Mutating a minibinder against a BrnT family toxin

A leucine in a loop of the target, a bacterial BrnT family toxin, lay at the center of the site, where side chains from the first and third helices of a 64-residue minibinder met. All structures and binding outcomes here were predicted by computer, and none was measured.

Target sequence: MRWTYVVYQWDPRKAAPNLRKHGVSSQEAATVFHAPLALTYPDPDHSTLEQRFLTFGMSARGRVLAIAHADVRSEVRIISARRATKREAHGYTEGP

Starting binder sequence: DDERRYFREMRKILLRRMKRRARRSDPEARRIIRELMELARRAKSPEEIEAVYFEFRELIRRAQ

Folding the sequences together gives this model.
Amino acid sequence: MRWTYVVYQWDPRKAAPNLRKHGVSSQEAATVFHAPLALTYPDPDHSTLEQRFLTFGMSARGRVLAIAHADVRSEVRIISARRATKREAHGYTEGP
Amino acid sequence: DDERRYFREMRKILLRRMKRRARRSDPEARRIIRELMELARRAKSPEEIEAVYFEFRELIRRAQ
């Protein structure tokens, strides 16, 4: 199963404010990494000390999220999770 | 029912992406994409959608 393929981490000190600010829980954010049509892009504006990425995917709640993360070995470290903007959701549907 | 709706949305998004890419692909790639679209339309499970998506991604990668 894909579940055992991806290990993800989210610092609780960052996840709690993220939930208050963006309305996206850790549980919902994690469902994006199991979504089959997720799109991942390098995030060069935030890739100064470590390689960062922005992943767009449809969550189990049926909404398109934008997840900022860093990938370290076989783990995904979530930095933030929010709903995609309308423009971003349109791009997600259209694809690259 | 929610799971079937989620599946249909994923299939719809995949088909839209393939259609958009086909419009800007050479004739050989476009033919292959149209075959993949038929497979996606006939898919009965998430596993079949994932398989079609994998083949689509591989086609796009080789065309680069």
């Amino acid at each position: 199963m894909r579940w055992t393929y991806v290990v993800y981490q989210w610092d609780p000190r960052k996840a709690a404010p993220n939930l208050r600010k963006h309305g996206v829980s850790s549980q919902e954010a994690a469902t994006v990494f199991h979504a089959p049509l997720a799109l991942t892009y390098p995030d060069p504006d935030h890739s100064t000390l470590e390689q960062r990425f922005l992943t767009f995917g449809m969550s189990a709640r049926g909404r398109v999220l934008a997840i900022a993360h860093a990938d370290v070995r076989s783990e995904v470290r979530i930095i933030s999770a929010r709903r995609a903007t309308k423009r971003e959701a349109h791009g997600y549907t259209e694809g690259p | 029912d929610d799971e079937r709706r989620y599946f249909r949305e994923m299939r719809k998004i995949l088909l839209r992406r393939m259609k958009r890419r086909a419009r800007r692909s050479d004739p050989e790639a476009r033919r292959i994409i149209r075959e993949l679209m038929e497979l996606a339309r006939r898919a009965k499970s998430p596993e079949e959608i994932e398989a079609v998506y994998f083949e689509f991604r591989e086609l796009i990668r080789r065309a680069q």

That leucine was Leu37. With target Pro36, Met58 and Tyr92, it formed a largely nonpolar patch covered by binder Tyr6, Met10, Ile13, Leu14 and Tyr53. Arginines along the binder's first helix followed the target's tail, from Tyr92 to Pro96. Each mutant was made from and compared with the working design, the best so far, which was initially the starting binder.

The bottom line on binder Tyr6→Glu was much poorer predicted binding. The tyrosine, in the first helix, had rested against target Met58 and hydrogen-bonded to its backbone. The mutant could not be placed reliably on the target, perhaps because a carboxylate is a poor substitute for an aromatic ring beside methionine.

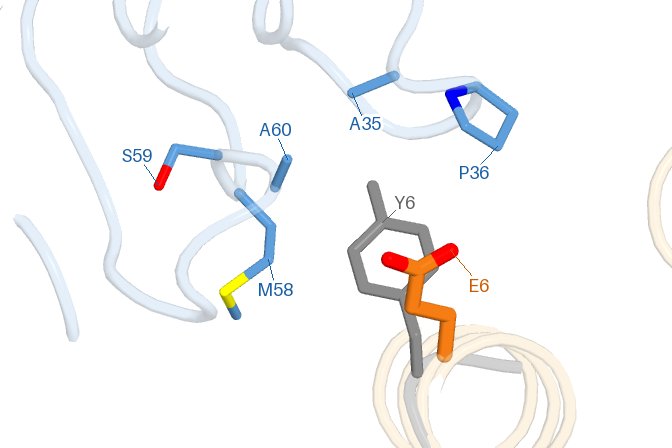
Binder Tyr6→Glu, with the old side chain in gray, the new one in orange, and target residues including Pro36, Met58 and Ser59 in blue. Only one of the repeated predictions is pictured each time, with dashes for its possible hydrogen bonds; the text counts only contacts that most of the models share.

When Arg21→Val was applied to the binder, predicted binding went down. Neither residue at this first-helix position touched the target consistently, so the contacts did not explain the loss. Valine's weaker preference for helices may have contributed.

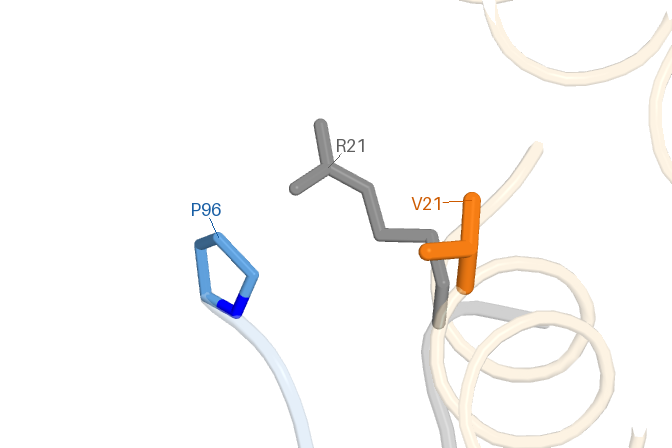
Binder Arg21→Val, shown with target Pro96.

The verdict on Arg16→Gln in the binder's first helix was that modelled binding worsened. Arginine had lain against target Thr93 and Glu94, forming a salt bridge with the latter. Glutamine only grazed Thr93, and binder Tyr6 lost its hydrogen bond to the target's Met58 backbone. The missing charge pair was a likely cause.

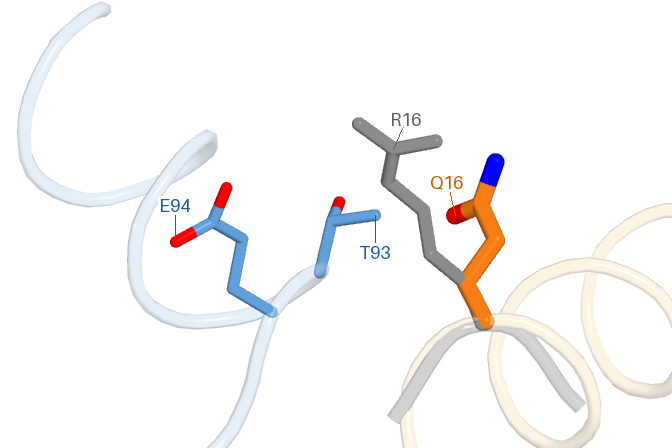
Binder Arg16→Gln beside target Thr93 and Glu94.

The predicted effect of binder Arg17→Lys on binding was strongly detrimental. From the first helix, arginine had hydrogen-bonded to the backbones of target Leu37 and Tyr92 while contacting Leu39, Tyr92, Glu94 and Gly95. Lysine kept the charge but gave no dependable pose, suggesting that bridging loop and tail required arginine's broad guanidinium group.

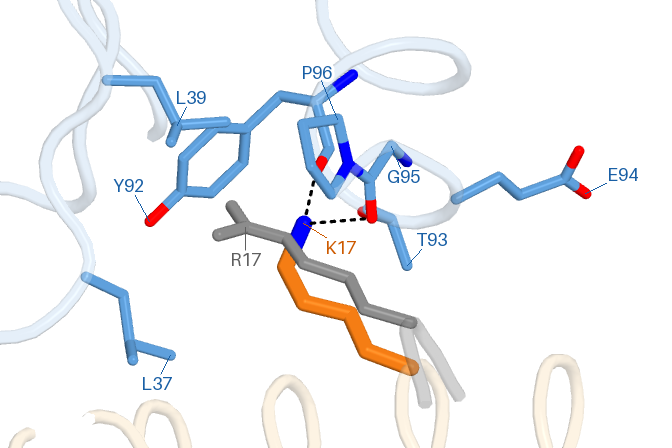
Binder Arg17→Lys with target Leu37, Leu39 and Tyr92 through Pro96.

For binder Arg24→Gly, the bottom line was essentially unaffected predicted binding. A hydrogen bond from this first-helix arginine to the backbone of target Pro96 disappeared, as did the contact between binder Tyr53 and target Pro36. The bond to the target's very last residue seemed to add little. The working design kept Arg24.

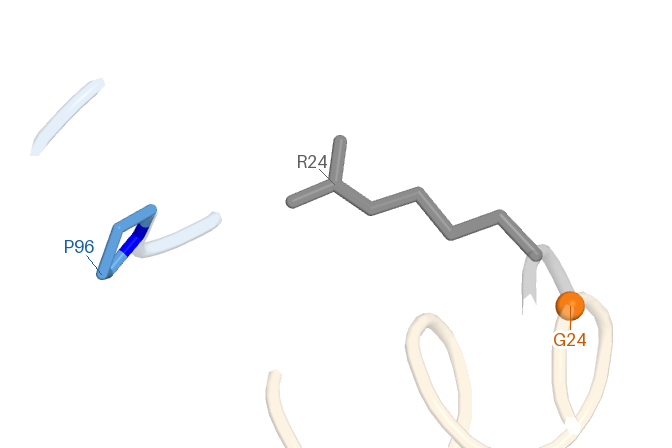
Binder Arg24→Gly near target Pro96.

With Glu50→Asn applied to the binder's third helix, computed binding fell. Both side chains touched target Pro36. Binder Arg20 gained a hydrogen bond to the backbone of target Glu94, but binder Arg17 and Tyr53 stopped packing against target Tyr92 and Pro36, respectively. Those losses, or the removal of negative charge, may have outweighed the gain.

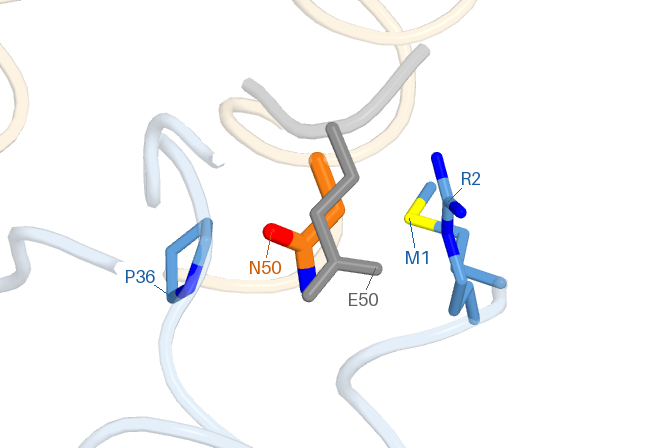
Binder Glu50→Asn with target Met1, Arg2 and Pro36.

The verdict on binder Met10→Glu was sharply worsened predicted binding. This first-helix methionine had nestled among target Pro36, Leu37 and Met58, whereas the mutant found no convincing bound arrangement. Burying a charge among those nonpolar side chains was probably too costly.

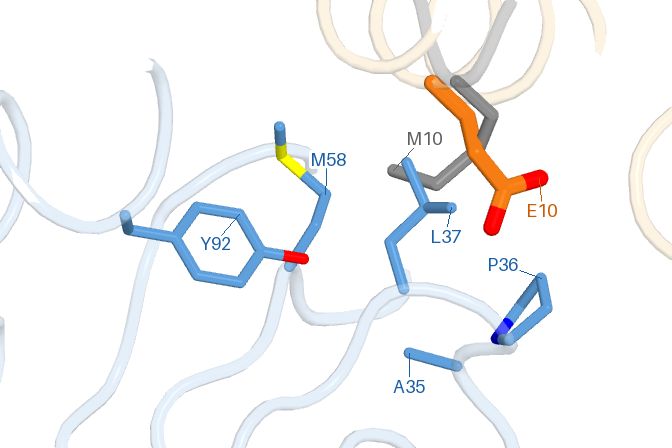
Binder Met10→Glu among target residues including Pro36, Leu37 and Met58.

The effect of binder Arg16→Leu on modelled binding was detrimental. Arginine's contacts with target Thr93 and Glu94 gave way to an uncertain pose. Leucine, like glutamine, cannot form a salt bridge, which again pointed to a need for positive charge opposite Glu94.

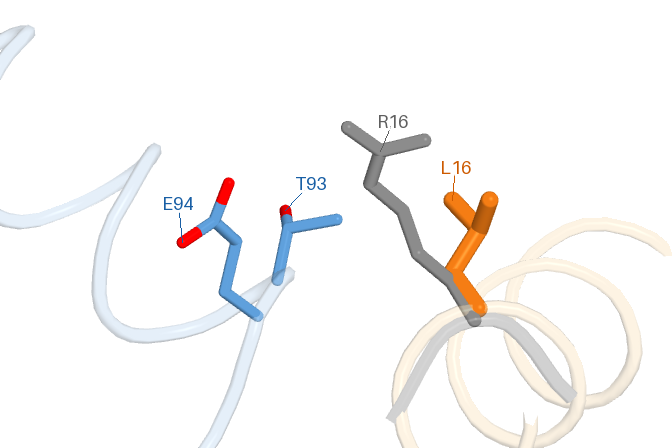
Binder Arg16→Leu next to target Thr93 and Glu94.

Binder Tyr6→Asp came down to far poorer predicted binding. Tyrosine had engaged both the side chain and the backbone of target Met58, but with aspartate no trustworthy complex emerged. As with glutamate, trading a broad ring for an acid appeared ill suited to this surface.

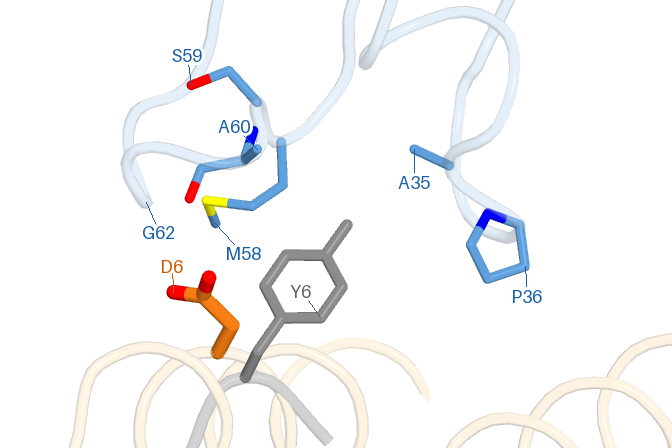
Binder Tyr6→Asp with target residues including Ala35, Met58 and Ala60.

When the binder received Arg17→His, expected binding dropped steeply. The mutant had no reliable placement. Histidine can form hydrogen bonds, but it is shorter and mostly neutral, and probably could not reach the backbones of both target Leu37 and Tyr92 as arginine had.

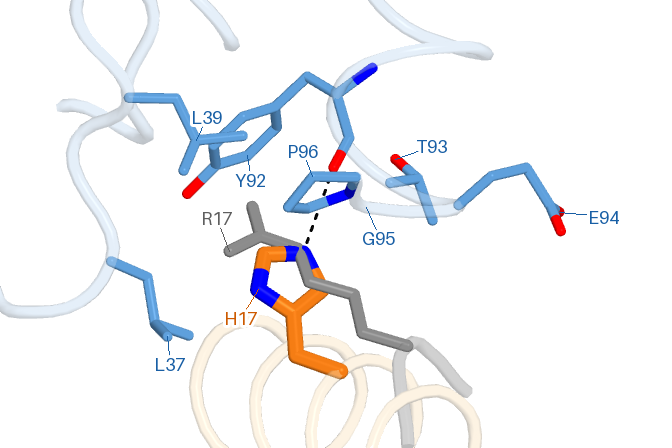
Binder Arg17→His with target Leu37, Leu39 and Tyr92 through Pro96.

For binder Arg17→Val, the computed verdict was greatly worsened binding. Again the pose was unresolved. Valine's short side chain has no hydrogen-bond donor, so the result fitted the idea that arginine's bonds to the target backbone anchored this part of the helix.

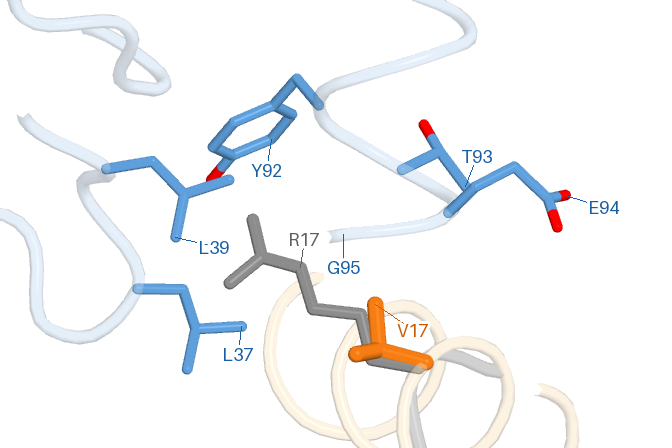
Binder Arg17→Val laid onto the working design's pose, with target Leu37, Leu39 and Tyr92 through Gly95.

The effect of Ile13→Val, in the binder's first helix, on predicted binding was favorable. Valine kept isoleucine's contacts with target Leu37 and Tyr92 and added Thr93. Binder Asp2 now met target Arg61, and binder Arg5 touched target Gly62 and hydrogen-bonded to its backbone. Binder Tyr6 and Arg24 lost their hydrogen bonds to target Met58 and Pro96. The smaller side chain may have let the helix settle differently against the target. This mutant became the working design.

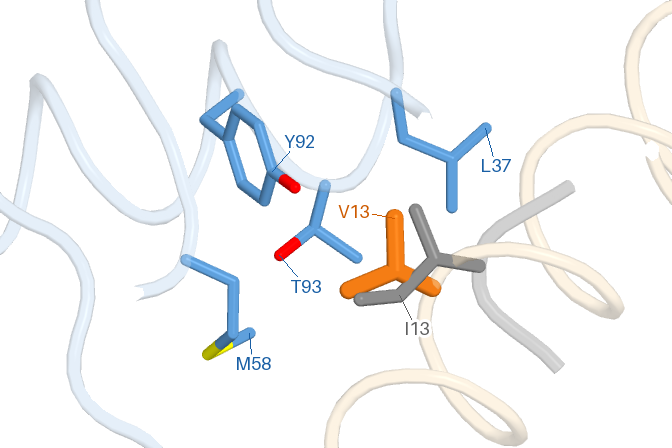
Binder Ile13→Val with target Leu37, Met58, Tyr92 and Thr93.

The upshot of binder Glu50→Gln was much poorer modelled binding. Glutamine pressed against target Pro36, which glutamate only brushed in the working design, but binder Asp2 and Arg5 lost their hold on target Arg61 and Gly62. Both amides tried here had fared worse than the acid, hinting that charge mattered, although no salt bridge was seen.

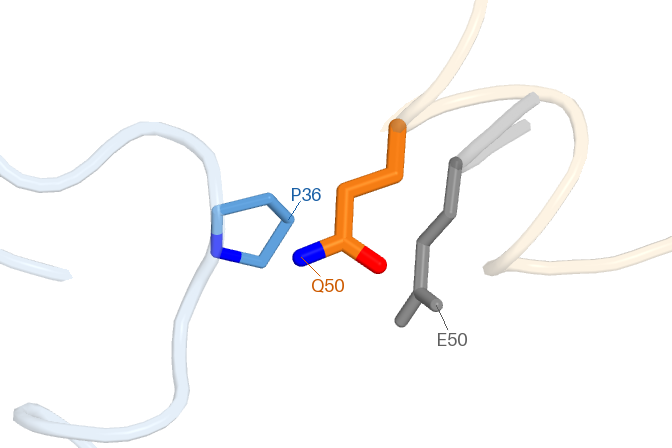
Binder Glu50→Gln beside target Pro36.

Once Tyr53→Ser was applied to the binder, predicted binding went far down. The ring had reached from the third helix to cover target Pro36 and Leu37, which serine scarcely reached. The contacts of binder Asp2 and Arg5 also vanished. Serine was probably too small to shield this nonpolar patch.

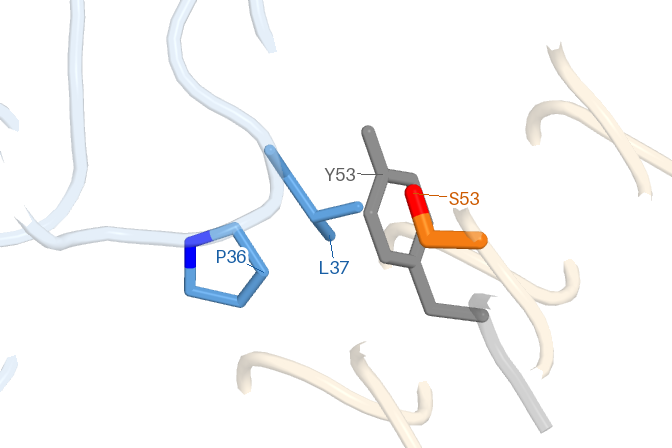
Binder Tyr53→Ser with target Pro36 and Leu37.

The verdict on binder Pro46→Ala was improved predicted binding. Neither residue made lasting contact with the target, so the contacts left the gain unexplained. Alanine might have altered the backbone near the start of the third helix. The mutation joined Val13 in the working design.

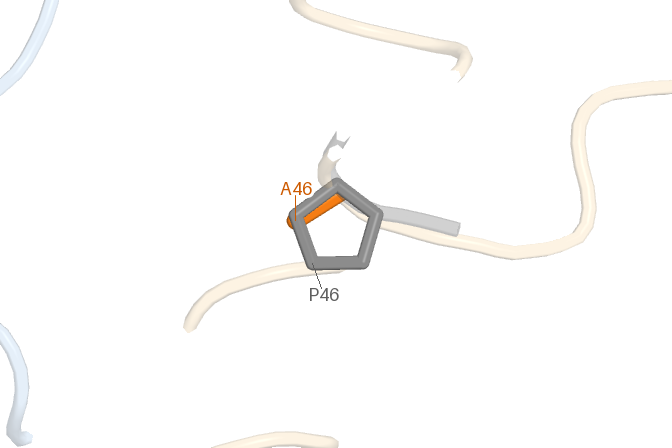
Binder Pro46→Ala, with no target residue close enough to be drawn.

In this new background, the effect of binder Tyr6→Glu on computed binding was severely detrimental. Tyrosine now lay against target Ala35, Met58, Ser59 and Ala60 without its earlier hydrogen bond, yet glutamate still left the pose uncertain. The ring's packing therefore seemed more important than that bond.

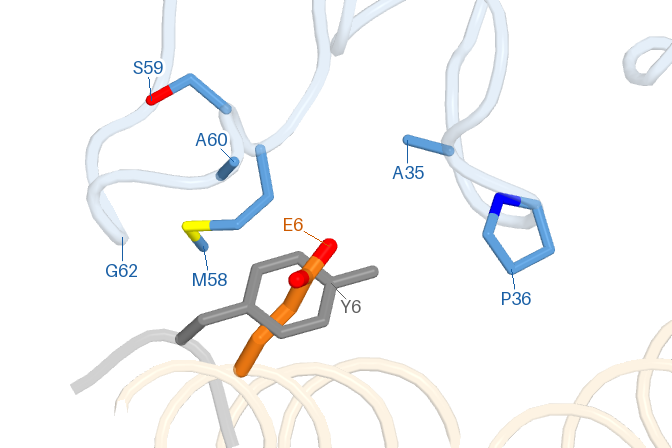
Binder Tyr6→Glu with target residues including Ala35, Met58, Ser59 and Ala60.

The bottom line on binder Val13→Ala was far weaker predicted binding. Alanine retained the contact with target Thr93 but lost Leu37 and Tyr92. The position appeared to favor an intermediate size, with isoleucine somewhat bulky and alanine too short.

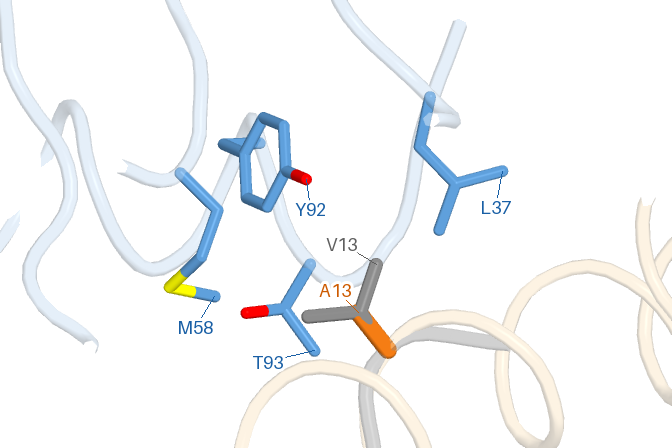
Binder Val13→Ala with target Leu37, Met58, Tyr92 and Thr93.

When Arg17→Lys was applied to the updated binder, expected binding fell sharply. Arginine had still been bonded to the backbones of target Leu37 and Tyr92 and lay against Leu37, Leu39 and Gly95. Lysine again yielded no credible pose, so charge alone appeared insufficient.

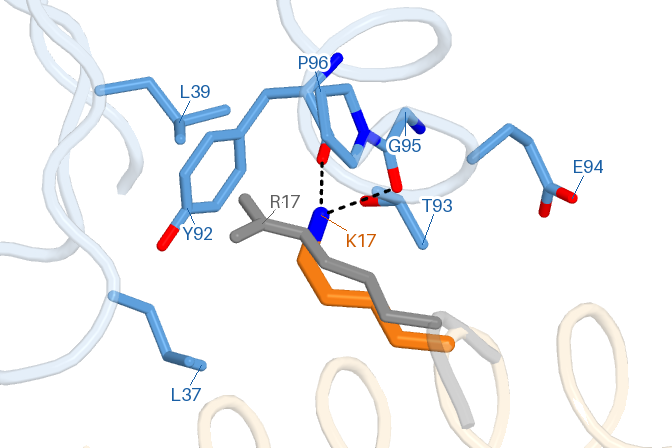
Binder Arg17→Lys alongside target Leu37, Leu39 and Tyr92 through Pro96.

The best design overall carried Ile13→Val and Pro46→Ala. It was predicted to bind far better than the starting binder, and its interface was modelled with confidence.

Final binder sequence: DDERRYFREMRKVLLRRMKRRARRSDPEARRIIRELMELARRAKSAEEIEAVYFEFRELIRRAQ

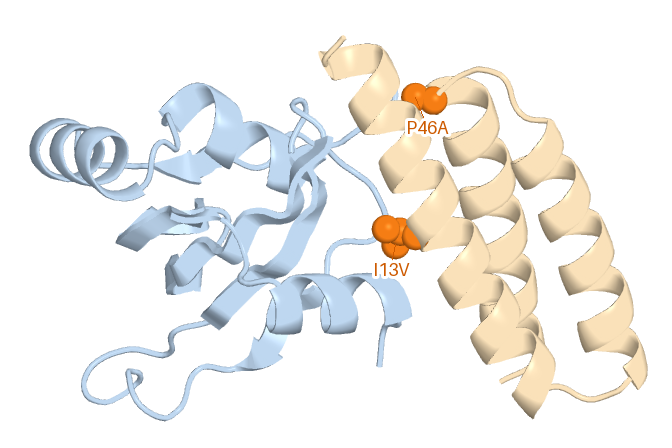
The whole final complex, with the target in pale blue, the binder in pale orange, and the side chains from Ile13→Val and Pro46→Ala as orange spheres.

Taken together, the predictions favored nonpolar cover for target Pro36, Leu37, Met58 and Tyr92. In the binder, that meant aromatic rings at Tyr6 and Tyr53, a flexible hydrophobic chain at Met10 and a compact branched one at Val13. Along the target's tail, they favored arginine at binder position 17, bridging the backbones of target Leu37 and Tyr92, and a positive charge at binder position 16, opposite target Glu94. Binder Leu14 touched target Leu37 and binder Arg20 paired with Glu94, though neither was varied. In the third helix, Ala46 and Glu50 were preferred for less clear reasons.

The predictions argued against acids at binder positions 6 and 10, very small side chains at 13 and 53, neutral replacements at 16 and 50, and valine at 21. They also disfavored every substitute tried for Arg17, even lysine.